# A Nanobody on the Helices of Chlorophyllide Reductase

The target is chlorophyllide reductase from Hyphomicrobiales, possibly one domain of it, and the binder is a nanobody.

Target sequence: MPFFHRKTALAIVGAAATLMQPFAATALPSTAKGQISVGQVMEMIEKADSSPTARQTLVAYVAGVGEAAGVMVDTIGNGGSRIVSCKNAFRLDTGSVRAALKTGAPRQSTWSETPATPLIVADMVKRAGCRIKN

Starting nanobody: QVQLVESGGGLVQAGGSLRLSCAASGSTFSLYSMGWYRQAPGKQREVVATSSKDGTTYYADSVKGRFTISRDNDKNTVDLQMNNLKPEDTADYYCRALRELSPYVDLLYWGQGTQVTVSS

The two are predicted to dock like this:
């Protein structure tokens, strides 16, 4: 490669640094498989009061999870048979999520490697009062 | 993160009065719906009174006319004036801050609680 590297070396470093910006919604890593980690969700919850980025990210994440859960419940019930029914809407409050995550991952040393979404979905389904017909 | 600290609990004779205070830190207090909840031994936590960010108040039927919630957005406090106390009012009293971010997400914070005991 000719001297193209002189101009692009800073770009490569800049791209890596951009991915690790401290202003981001969370500085904590996803799991090795790229799943949202317990550590990331706990940090977003902690910062949501003071950080617009953390608030927006938390809202988008939870809305995505809740909407996907609702679509799945409706899909299973498609065709007029209500195989799954729920008493309440899917909704997150930071107290319930924090409790669910700490119950499912009690050791903070494991948070960077523990997927958050399964624990949050299990809690949402429980609190929504879902039951399966037959 | 919002932190809530309750004070003013204690022992009082039936018919007496207490004033609970909740101090909030770490946030824009005026964006929160504030409330007082209580939990008697062996009971579920129940709402006592709330003050929405727009100034709307709510009282549980069991406390209407006896309890008054007030908030001060300049001091970041929400108070509960409790008059004509009854033994049934004996409980741990908790301050709660709630901010609705979207139809799906609430920011919810609780204080550690303050004990109120009403002797007959």
């Amino acid at each position: 490669m000719p001297f193209f590297h002189r101009k692009t070396a800073l770009a490569i470093v800049g791209a890596a640094a951009t991915l690790m910006q401290p202003f981001a919604a969370t500085a904590l890593p996803s799991t090795a498989k790229g799943q949202i980690s317990v550590g990331q969700v706990m940090e977003m919850i902690e910062k949501a009061d003071s950080s617009p980025t953390a608030r927006q990210t938390l809202v988008a994440y939870v809305a995505g999870v809740g909407e996907a859960a609702g679509v799945m419940v409706d899909t299973i019930g498609n065709g007029g048979s209500r195989i799954v029914s729920c008493k309440n809407a899917f909704r997150l409050d930071t107290g319930s999520v924090r409790a669910a995550l700490k119950t499912g991952a009690p050791r903070q040393s494991t948070w960077s490697e523990t997927p958050a979404t399964p624990l949050i979905v299990a809690d949402m389904v429980k609190r929504a009062g879902c039951r399966i017909k037959n | 993160q919002v932190q809530l600290v309750e004070s003013g609990g204690g022992l009082v004779q039936a018919g007496g009065s207490l004033r609970l205070s909740c101090a909030a830190s770490g946030s824009t207090f005026s964006l929160y719906s504030m409330g007082w909840y209580r939990q008697a031994p062996g009971k579920q936590r129940e709402v006592v009174a709330t003050s929405s960010k727009d100034g709307t108040t709510y009282y549980a039927d069991s406390v209407k006319g006896r309890f008054t919630i007030s908030r001060d957005n300049d001091k970041n406090t929400v108070d509960l004036q409790m008059n004509n106390l009854k033994p049934e009012d004996t409980a741990d009293y908790y301050c709660r801050a709630l901010r609705e971010l979207s139809p799906y997400v609430d920011l919810l914070y609780w204080g550690q609680g303050t004990q109120v005991t009403v002797s007959s």

Structures and outcomes alike are computed, not measured: the effect of each sequence change is inferred from how a structure prediction model judges the interface. Residues are numbered sequentially along each chain.

## CDR3 beside Arg91

The first mutant carries Pro103→Val, in the binder's CDR3 loop. The starting design serves as the reference, the best design so far. In it, Pro103 uses its backbone to hydrogen-bond the target's Arg91, in a loop between two helices. Pro103→Val is expected to weaken binding. The model does not place Val103 with confidence, so no contact can be credited to it. Because the original bond comes from the backbone, side-chain chemistry alone does not explain the loss. The reference is unchanged.

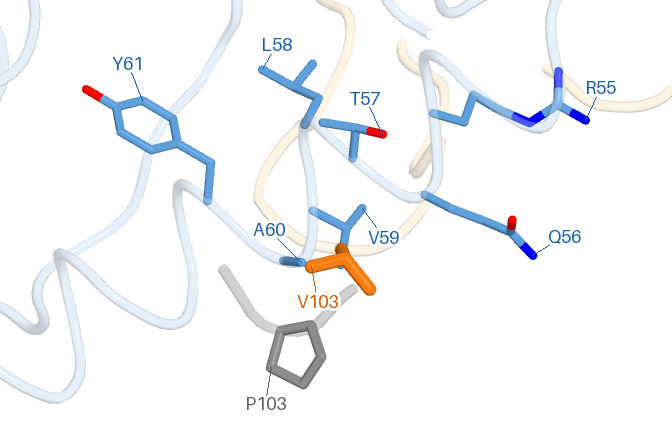
Pro103→Val laid onto the reference pose, with the old side chain gray, the new one orange and the target's residues, Arg55 to Tyr61, blue. Each close-up shows one of several predicted models, with close polar atoms joined by dashes; the text counts only contacts that most of the models share.

## CDR1 and Asp49

The next mutant carries Tyr32→Glu, in CDR1. In the reference, Tyr32 hydrogen-bonds Asp49, an acidic residue on a target helix. Versus the reference, the Tyr32→Glu mutant is predicted to bind worse. The position of Glu32 is uncertain, but the chemistry suggests a reason: a second negative charge facing Asp49 would probably be repelled, where tyrosine offers a neutral hydroxyl. The edit is dropped.

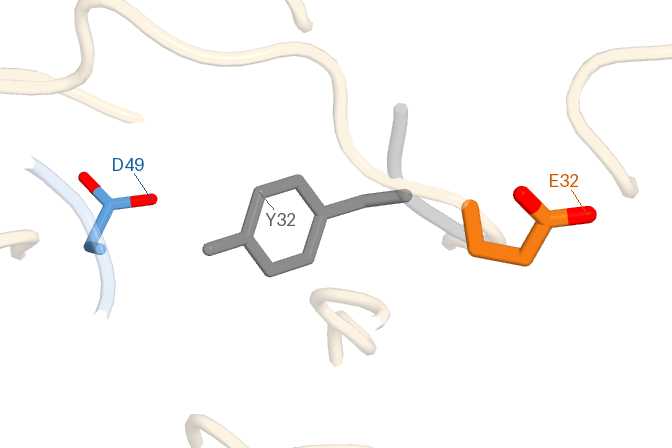
Tyr32→Glu laid onto the reference pose, near the target's Asp49.

Another mutant carries Ser27→Pro, also in CDR1. Ser27 makes only a marginal contact with the target's Asp49. For the Ser27→Pro mutant, predicted affinity for the target rises relative to the reference. Pro27 itself makes no steady contact. Instead its neighbour Thr28 now packs against Asp49, while the backbone hydrogen bond from the binder's Ser102 to the target's Arg91 disappears. One contact comes and another goes, so the contacts only partly account for the gain; proline's rigidity may help settle CDR1. Pro27 is carried forward into the new reference.

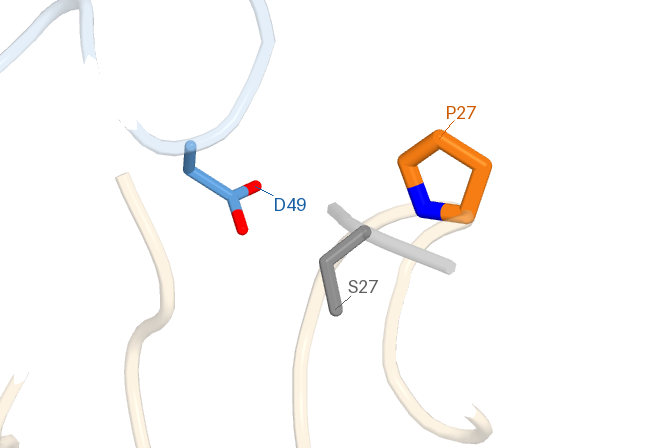
Ser27→Pro beside the target's Asp49.

On that background, a mutant carries Gly26→Met. Gly26 has no side chain beyond a hydrogen and makes no steady contact with the target. The Gly26→Met change seems, by prediction, to hurt. Met26 does reach Asp49 and packs against it, and the side chain of the binder's Tyr109 gains a hydrogen bond to the backbone of the target's Ile45. At the same time, Leu107 in CDR3 loses its packing on the target's Asp49 and Thr94. The likely reading is that the new contacts do not repay the lost ones. Gly26 stays.

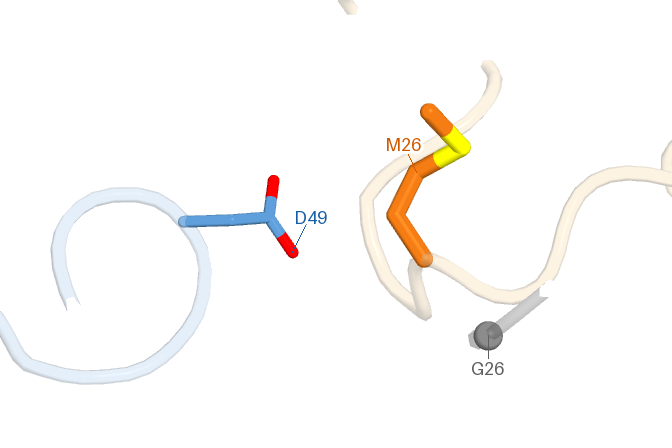
Gly26→Met beside the target's Asp49.

## CDR3 along Arg91 to Thr94

Asp106→Pro changes a heavily engaged CDR3 residue. In the reference, Asp106 forms a salt bridge with the target's Arg91, packs on Asp93, and makes backbone-to-backbone hydrogen bonds with Leu92 and Thr94. Assuming the binder acquires Asp106→Pro, the complex with the target is predicted to be far less stable. Pro106 has no confidently modelled position. Proline lacks a backbone N–H, so it probably cannot sustain the full backbone pairing that aspartate provides. The reference keeps Asp106.

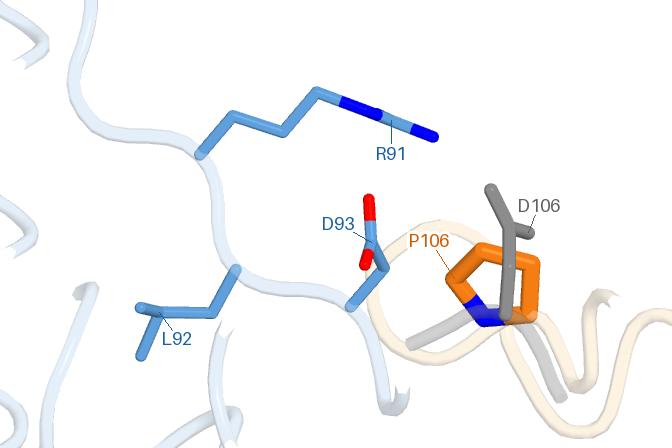
Asp106→Pro beside the target's Arg91, Leu92 and Asp93.

A triple mutant carries Arg99→Gln + Leu101→Glu + Leu108→Tyr, all in CDR3. In the reference, Arg99 forms a salt bridge with the target's Asp49 and packs on Arg55, despite the like charge there. Leu101 packs on Arg55 and Val59. Leu108 packs on Asp93, and its backbone hydrogen-bonds Thr94. The triple edit is expected to weaken binding severely. None of the three new residues is placed with confidence. Exchanging an arginine for a neutral residue and a leucine for a charged one plausibly costs both the salt bridge and the greasy packing, but the mutant cannot show which edit does the damage. All three are dropped.

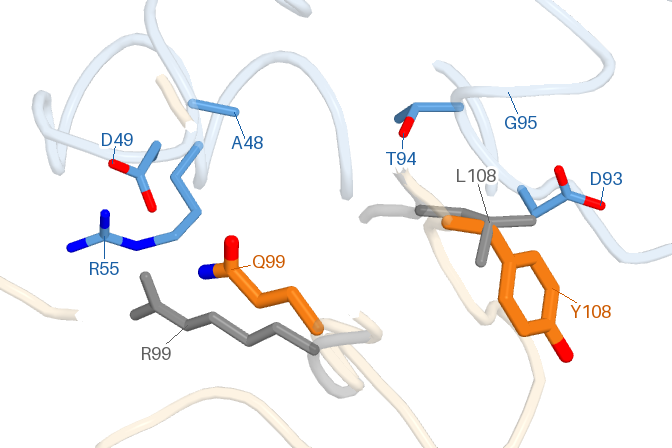
Arg99→Gln and Leu108→Tyr laid onto the reference pose, near the target's Asp49, Arg55, Asp93 and Thr94.

## Position 105 and the Val59–Val62 patch

Val105→Glu changes a CDR3 residue that packs on the target's Val59 and Val62, two nonpolar residues on a helix. Versus the reference, the Val105→Glu mutant is predicted to bind far worse. The model gives Glu105 no reliable position. Burying a negative charge against nonpolar side chains is costly, which is the probable reason. Val105 remains.

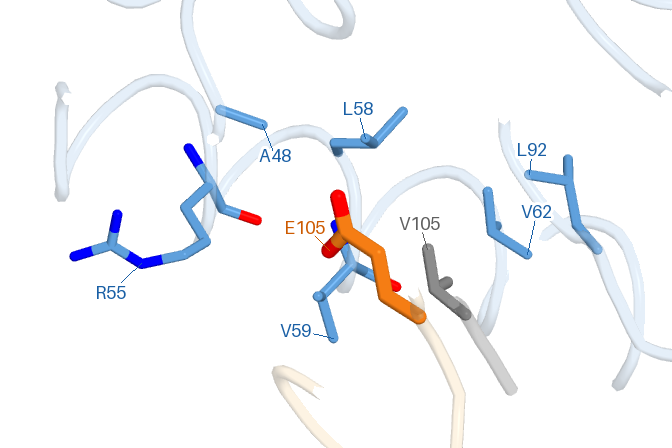
Val105→Glu laid onto the reference pose, near the target's Leu58, Val59, Val62 and Leu92.

Val105→Ile tests the same position with a side chain just one carbon larger. The starting point is again valine's packing on Val59 and Val62. For the Val105→Ile mutant, predicted affinity for the target rises sharply relative to the reference. Ile105 touches Leu58, Val59, Val62 and Asp93, and the binder's Tyr104 adds packing on the target's Val62 and Gly66. Leu107 gives up its contact with Thr94. The extra carbon probably covers more of the nonpolar patch while staying nonpolar itself. Ile105 joins Pro27 in the new reference.

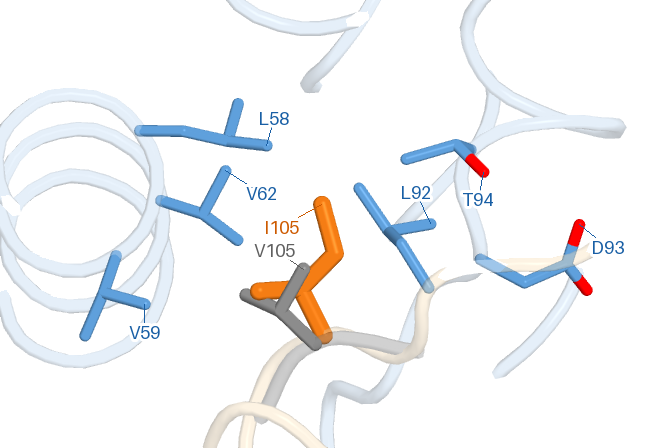
Val105→Ile against the target's Leu58, Val59, Val62 and Asp93.

## CDR1 and CDR3 together

A triple mutant spans both loops: Thr28→Gln + Pro103→Asn + Tyr104→Glu. In the reference, Thr28 hydrogen-bonds and packs on the target's Asp49. Pro103 makes its backbone bond to Arg91. Tyr104 packs on Val62, Ala63, Gly66 and Glu67, and pairs backbone-to-backbone with Leu92. The combined change seems, by prediction, to hurt badly. The whole binding pose shifts. Asn103 keeps the backbone bond and Glu104 keeps its pairing with Leu92, but Glu104 loses all of tyrosine's packing, Gln28 only grazes Asp49 and Arg55, and Tyr32 loses its hydrogen bond to Asp49. Losing the aromatic ring at 104 is a plausible cause, though the edits are not separated. The reference stands.

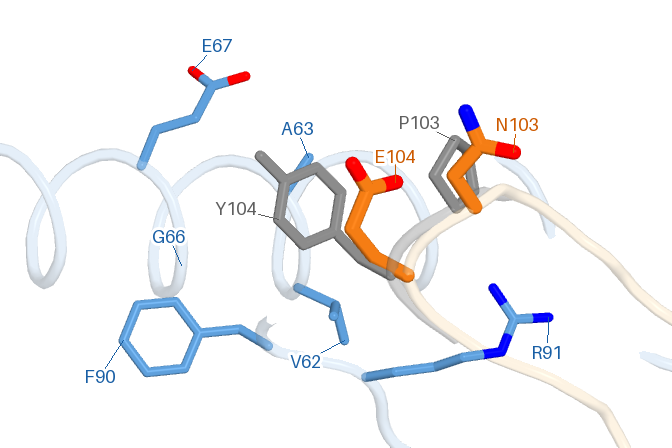
Pro103→Asn and Tyr104→Glu near the target's Val62, Ala63, Gly66, Glu67 and Arg91.

Another triple mutant carries Gly26→Met + Pro27→Ser + Asp106→Ser. It brings back methionine at 26, returns position 27 to its starting serine, and removes the acid at 106. In the reference, Gly26 and Pro27 make no steady contact, while Asp106 has its salt bridge with the target's Arg91, packing on Asp93, and backbone pairing with Leu92 and Thr94. Assuming the binder acquires all three edits, the complex is predicted to be more stable. Ser27 hydrogen-bonds Asp49 through both backbone and side chain, and packs on Ser50. Ser106 gives up the salt bridge but keeps both backbone pairings. Met26 barely meets Asp49, Thr28 loses its contacts there, and Ser102 its packing on Val59, while Ile105 gains Leu92. The new polar contacts at Ser27 may offset the lost salt bridge, but the edits arrive together and none can be given the credit. All three enter the reference.

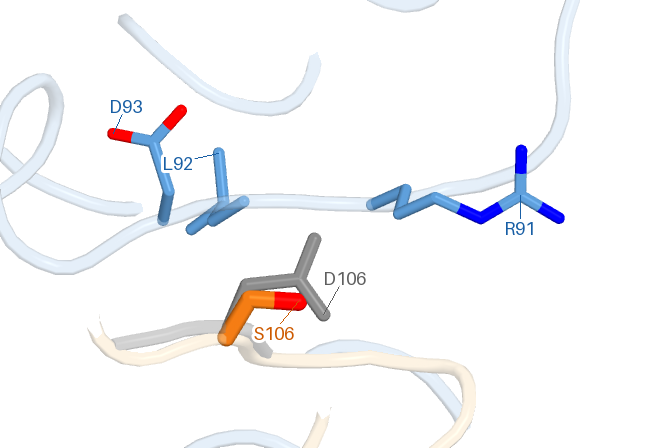
Asp106→Ser beside the target's Arg91, Leu92 and Asp93.

## The end of CDR3

Leu108→Tyr now appears by itself. Leu108 packs on the target's Asp93, and its backbone hydrogen-bonds Thr94. The edit is expected to weaken binding greatly. Tyr108 keeps both of those contacts; the losses are elsewhere, in the binder's Gln1 hydrogen bond to the target's Glu46 and in Tyr104's packing on Val62 and Gly66. The bulkier ring perhaps disturbs its surroundings, but its own contacts do not explain the result. Leu108 stays.

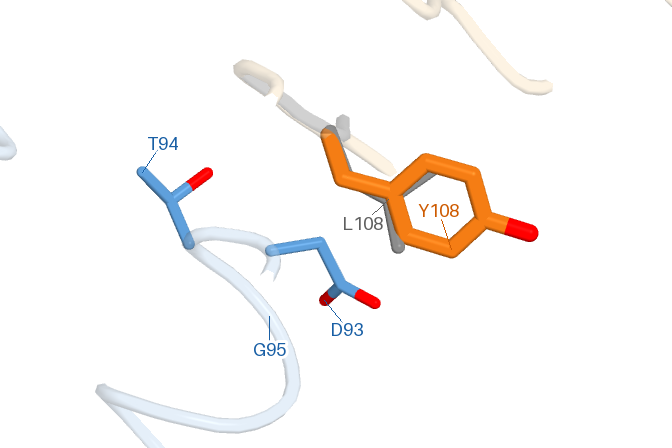
Leu108→Tyr near the target's Asp93, Thr94 and Gly95.

Leu107→Tyr alters the neighbouring residue, which packs on the target's Ala48, a small helix residue. Versus the reference, the Leu107→Tyr mutant is predicted to bind far worse. Tyr107 is not placed with confidence. A large ring with a polar hydroxyl is probably a poor replacement for leucine here. The edit is not kept.

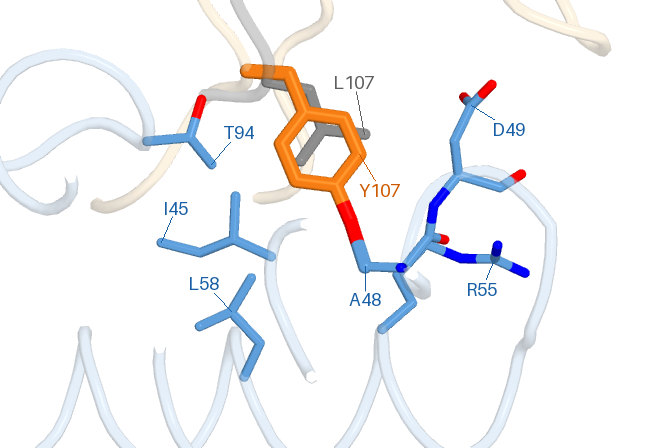
Leu107→Tyr near the target's Ile45, Ala48 and Asp49.

## CDR3 from Arg55 to the nonpolar patch

Arg99→Asn alters a residue that packs on the target's Arg55 although both carry positive charge. For the Arg99→Asn mutant, predicted affinity for the target falls relative to the reference. Asn99 makes no steady contact. The shorter side chain probably forfeits the packing, and easing the like-charge contact does not compensate. Arg99 is retained.

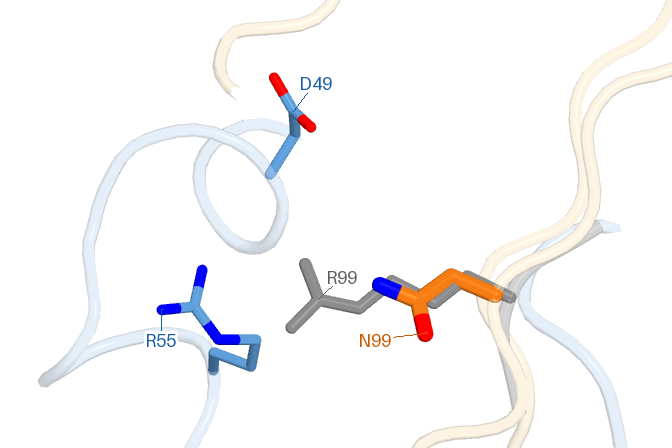
Arg99→Asn near the target's Asp49 and Arg55.

A triple mutant carries Pro103→Lys + Ile105→Ser + Leu107→Ile. In the reference, Pro103 has its backbone bond to Arg91, Ile105 packs on Leu58, Val59, Val62, Leu92 and Asp93, and Leu107 packs on Ala48. The triple change seems, by prediction, to hurt badly. No new residue has a dependable position. Swapping isoleucine for small, polar serine plausibly strips nonpolar packing, but the share of each edit is unknown. The reference is unchanged.

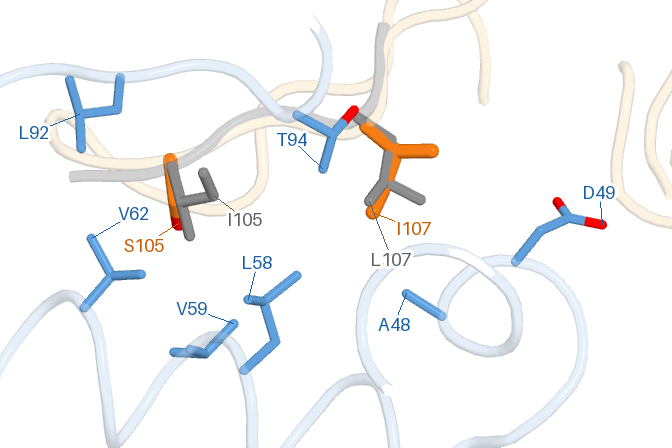
Ile105→Ser and Leu107→Ile laid onto the reference pose, near the target's Ala48, Leu58, Val59 and Val62.

Ile105→Thr isolates position 105, with the same five target contacts at stake. Assuming the binder acquires Ile105→Thr, the complex is predicted to be far less stable. Thr105 still packs on Leu58, Val59 and Val62 but loses Leu92 and Asp93. Gln1 also loses its bond to Glu46, and Tyr104 its packing on Val62 and Ala63. Threonine's hydroxyl probably suits this nonpolar patch less well than isoleucine's hydrocarbon chain. Ile105 stays.

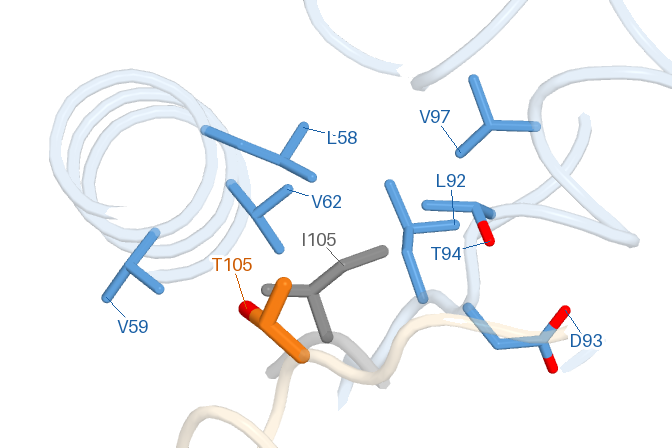
Ile105→Thr against the target's Leu58, Val59, Val62, Leu92 and Asp93.

Arg99→Leu returns to the residue beside Arg55, now with a nonpolar side chain. Again, what is at stake is arginine's packing on that target residue. The edit is expected to weaken binding. Leu99, like Asn99, makes no steady contact, so loss of the long arginine side chain's packing is a likely reason. Arg99 remains.

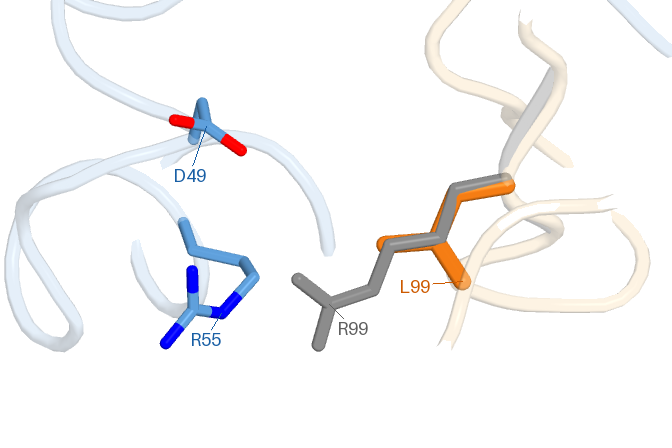
Arg99→Leu near the target's Asp49 and Arg55.

Leu101→Phe alters a residue that packs on the target's Arg55 and Val59. Versus the reference, the Leu101→Phe mutant is predicted to bind far worse. Phe101 touches the same two residues, so the contacts do not explain the drop; the ring's extra bulk may fit poorly. Leu101 is kept.

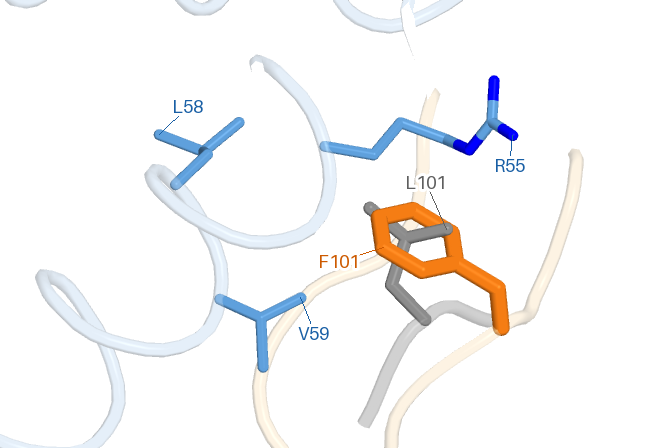
Leu101→Phe near the target's Arg55, Leu58 and Val59.

## The whole interface

The best design is therefore the reference set by Gly26→Met + Pro27→Ser + Asp106→Ser. It differs from the starting nanobody at three positions, Met26, Ile105 and Ser106, and is predicted to bind far better.

Final nanobody: QVQLVESGGGLVQAGGSLRLSCAASMSTFSLYSMGWYRQAPGKQREVVATSSKDGTTYYADSVKGRFTISRDNDKNTVDLQMNNLKPEDTADYYCRALRELSPYISLLYWGQGTQVTVSS

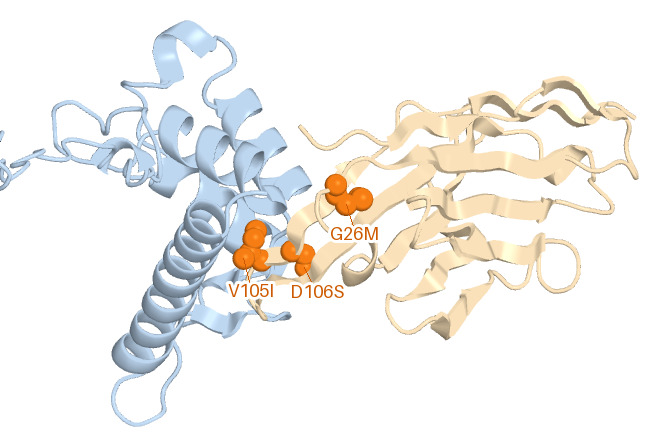
The whole final complex, with the target pale blue, the binder pale orange, and the side chains that differ from the start as orange spheres.

## What this target wants from a binder

The predictions favor a nonpolar CDR3 centred on position 105, against the target's Leu58, Val59 and Val62. Isoleucine does best there, valine is weaker, and threonine and glutamate are poor choices. Leucine is favored at 101, 107 and 108: phenylalanine at 101 and tyrosine at 107 or 108 each carry a large predicted cost, even where the contacts look intact. An aromatic residue at 104 appears valuable for its packing, though its replacement was tried only alongside other edits.

Beside Arg55, arginine at 99 is preferred to asparagine or leucine, despite the like charges. Along Arg91 to Thr94, backbone hydrogen bonding matters: proline at 106 is best avoided, while serine, which keeps the pairing, is tolerated in a successful combination. Proline at 103 is preferred to valine; asparagine and lysine there were tried only in combinations that fared badly.

Near Asp49, CDR1 should offer neutral hydrogen-bonding groups, such as tyrosine at 32, and avoid added negative charge. Positions 26 and 27 depend on context. Proline at 27 helps the starting design, yet serine belongs to the best one; methionine at 26 hurts alone but sits in the best combination. Neither is a rule to apply in isolation.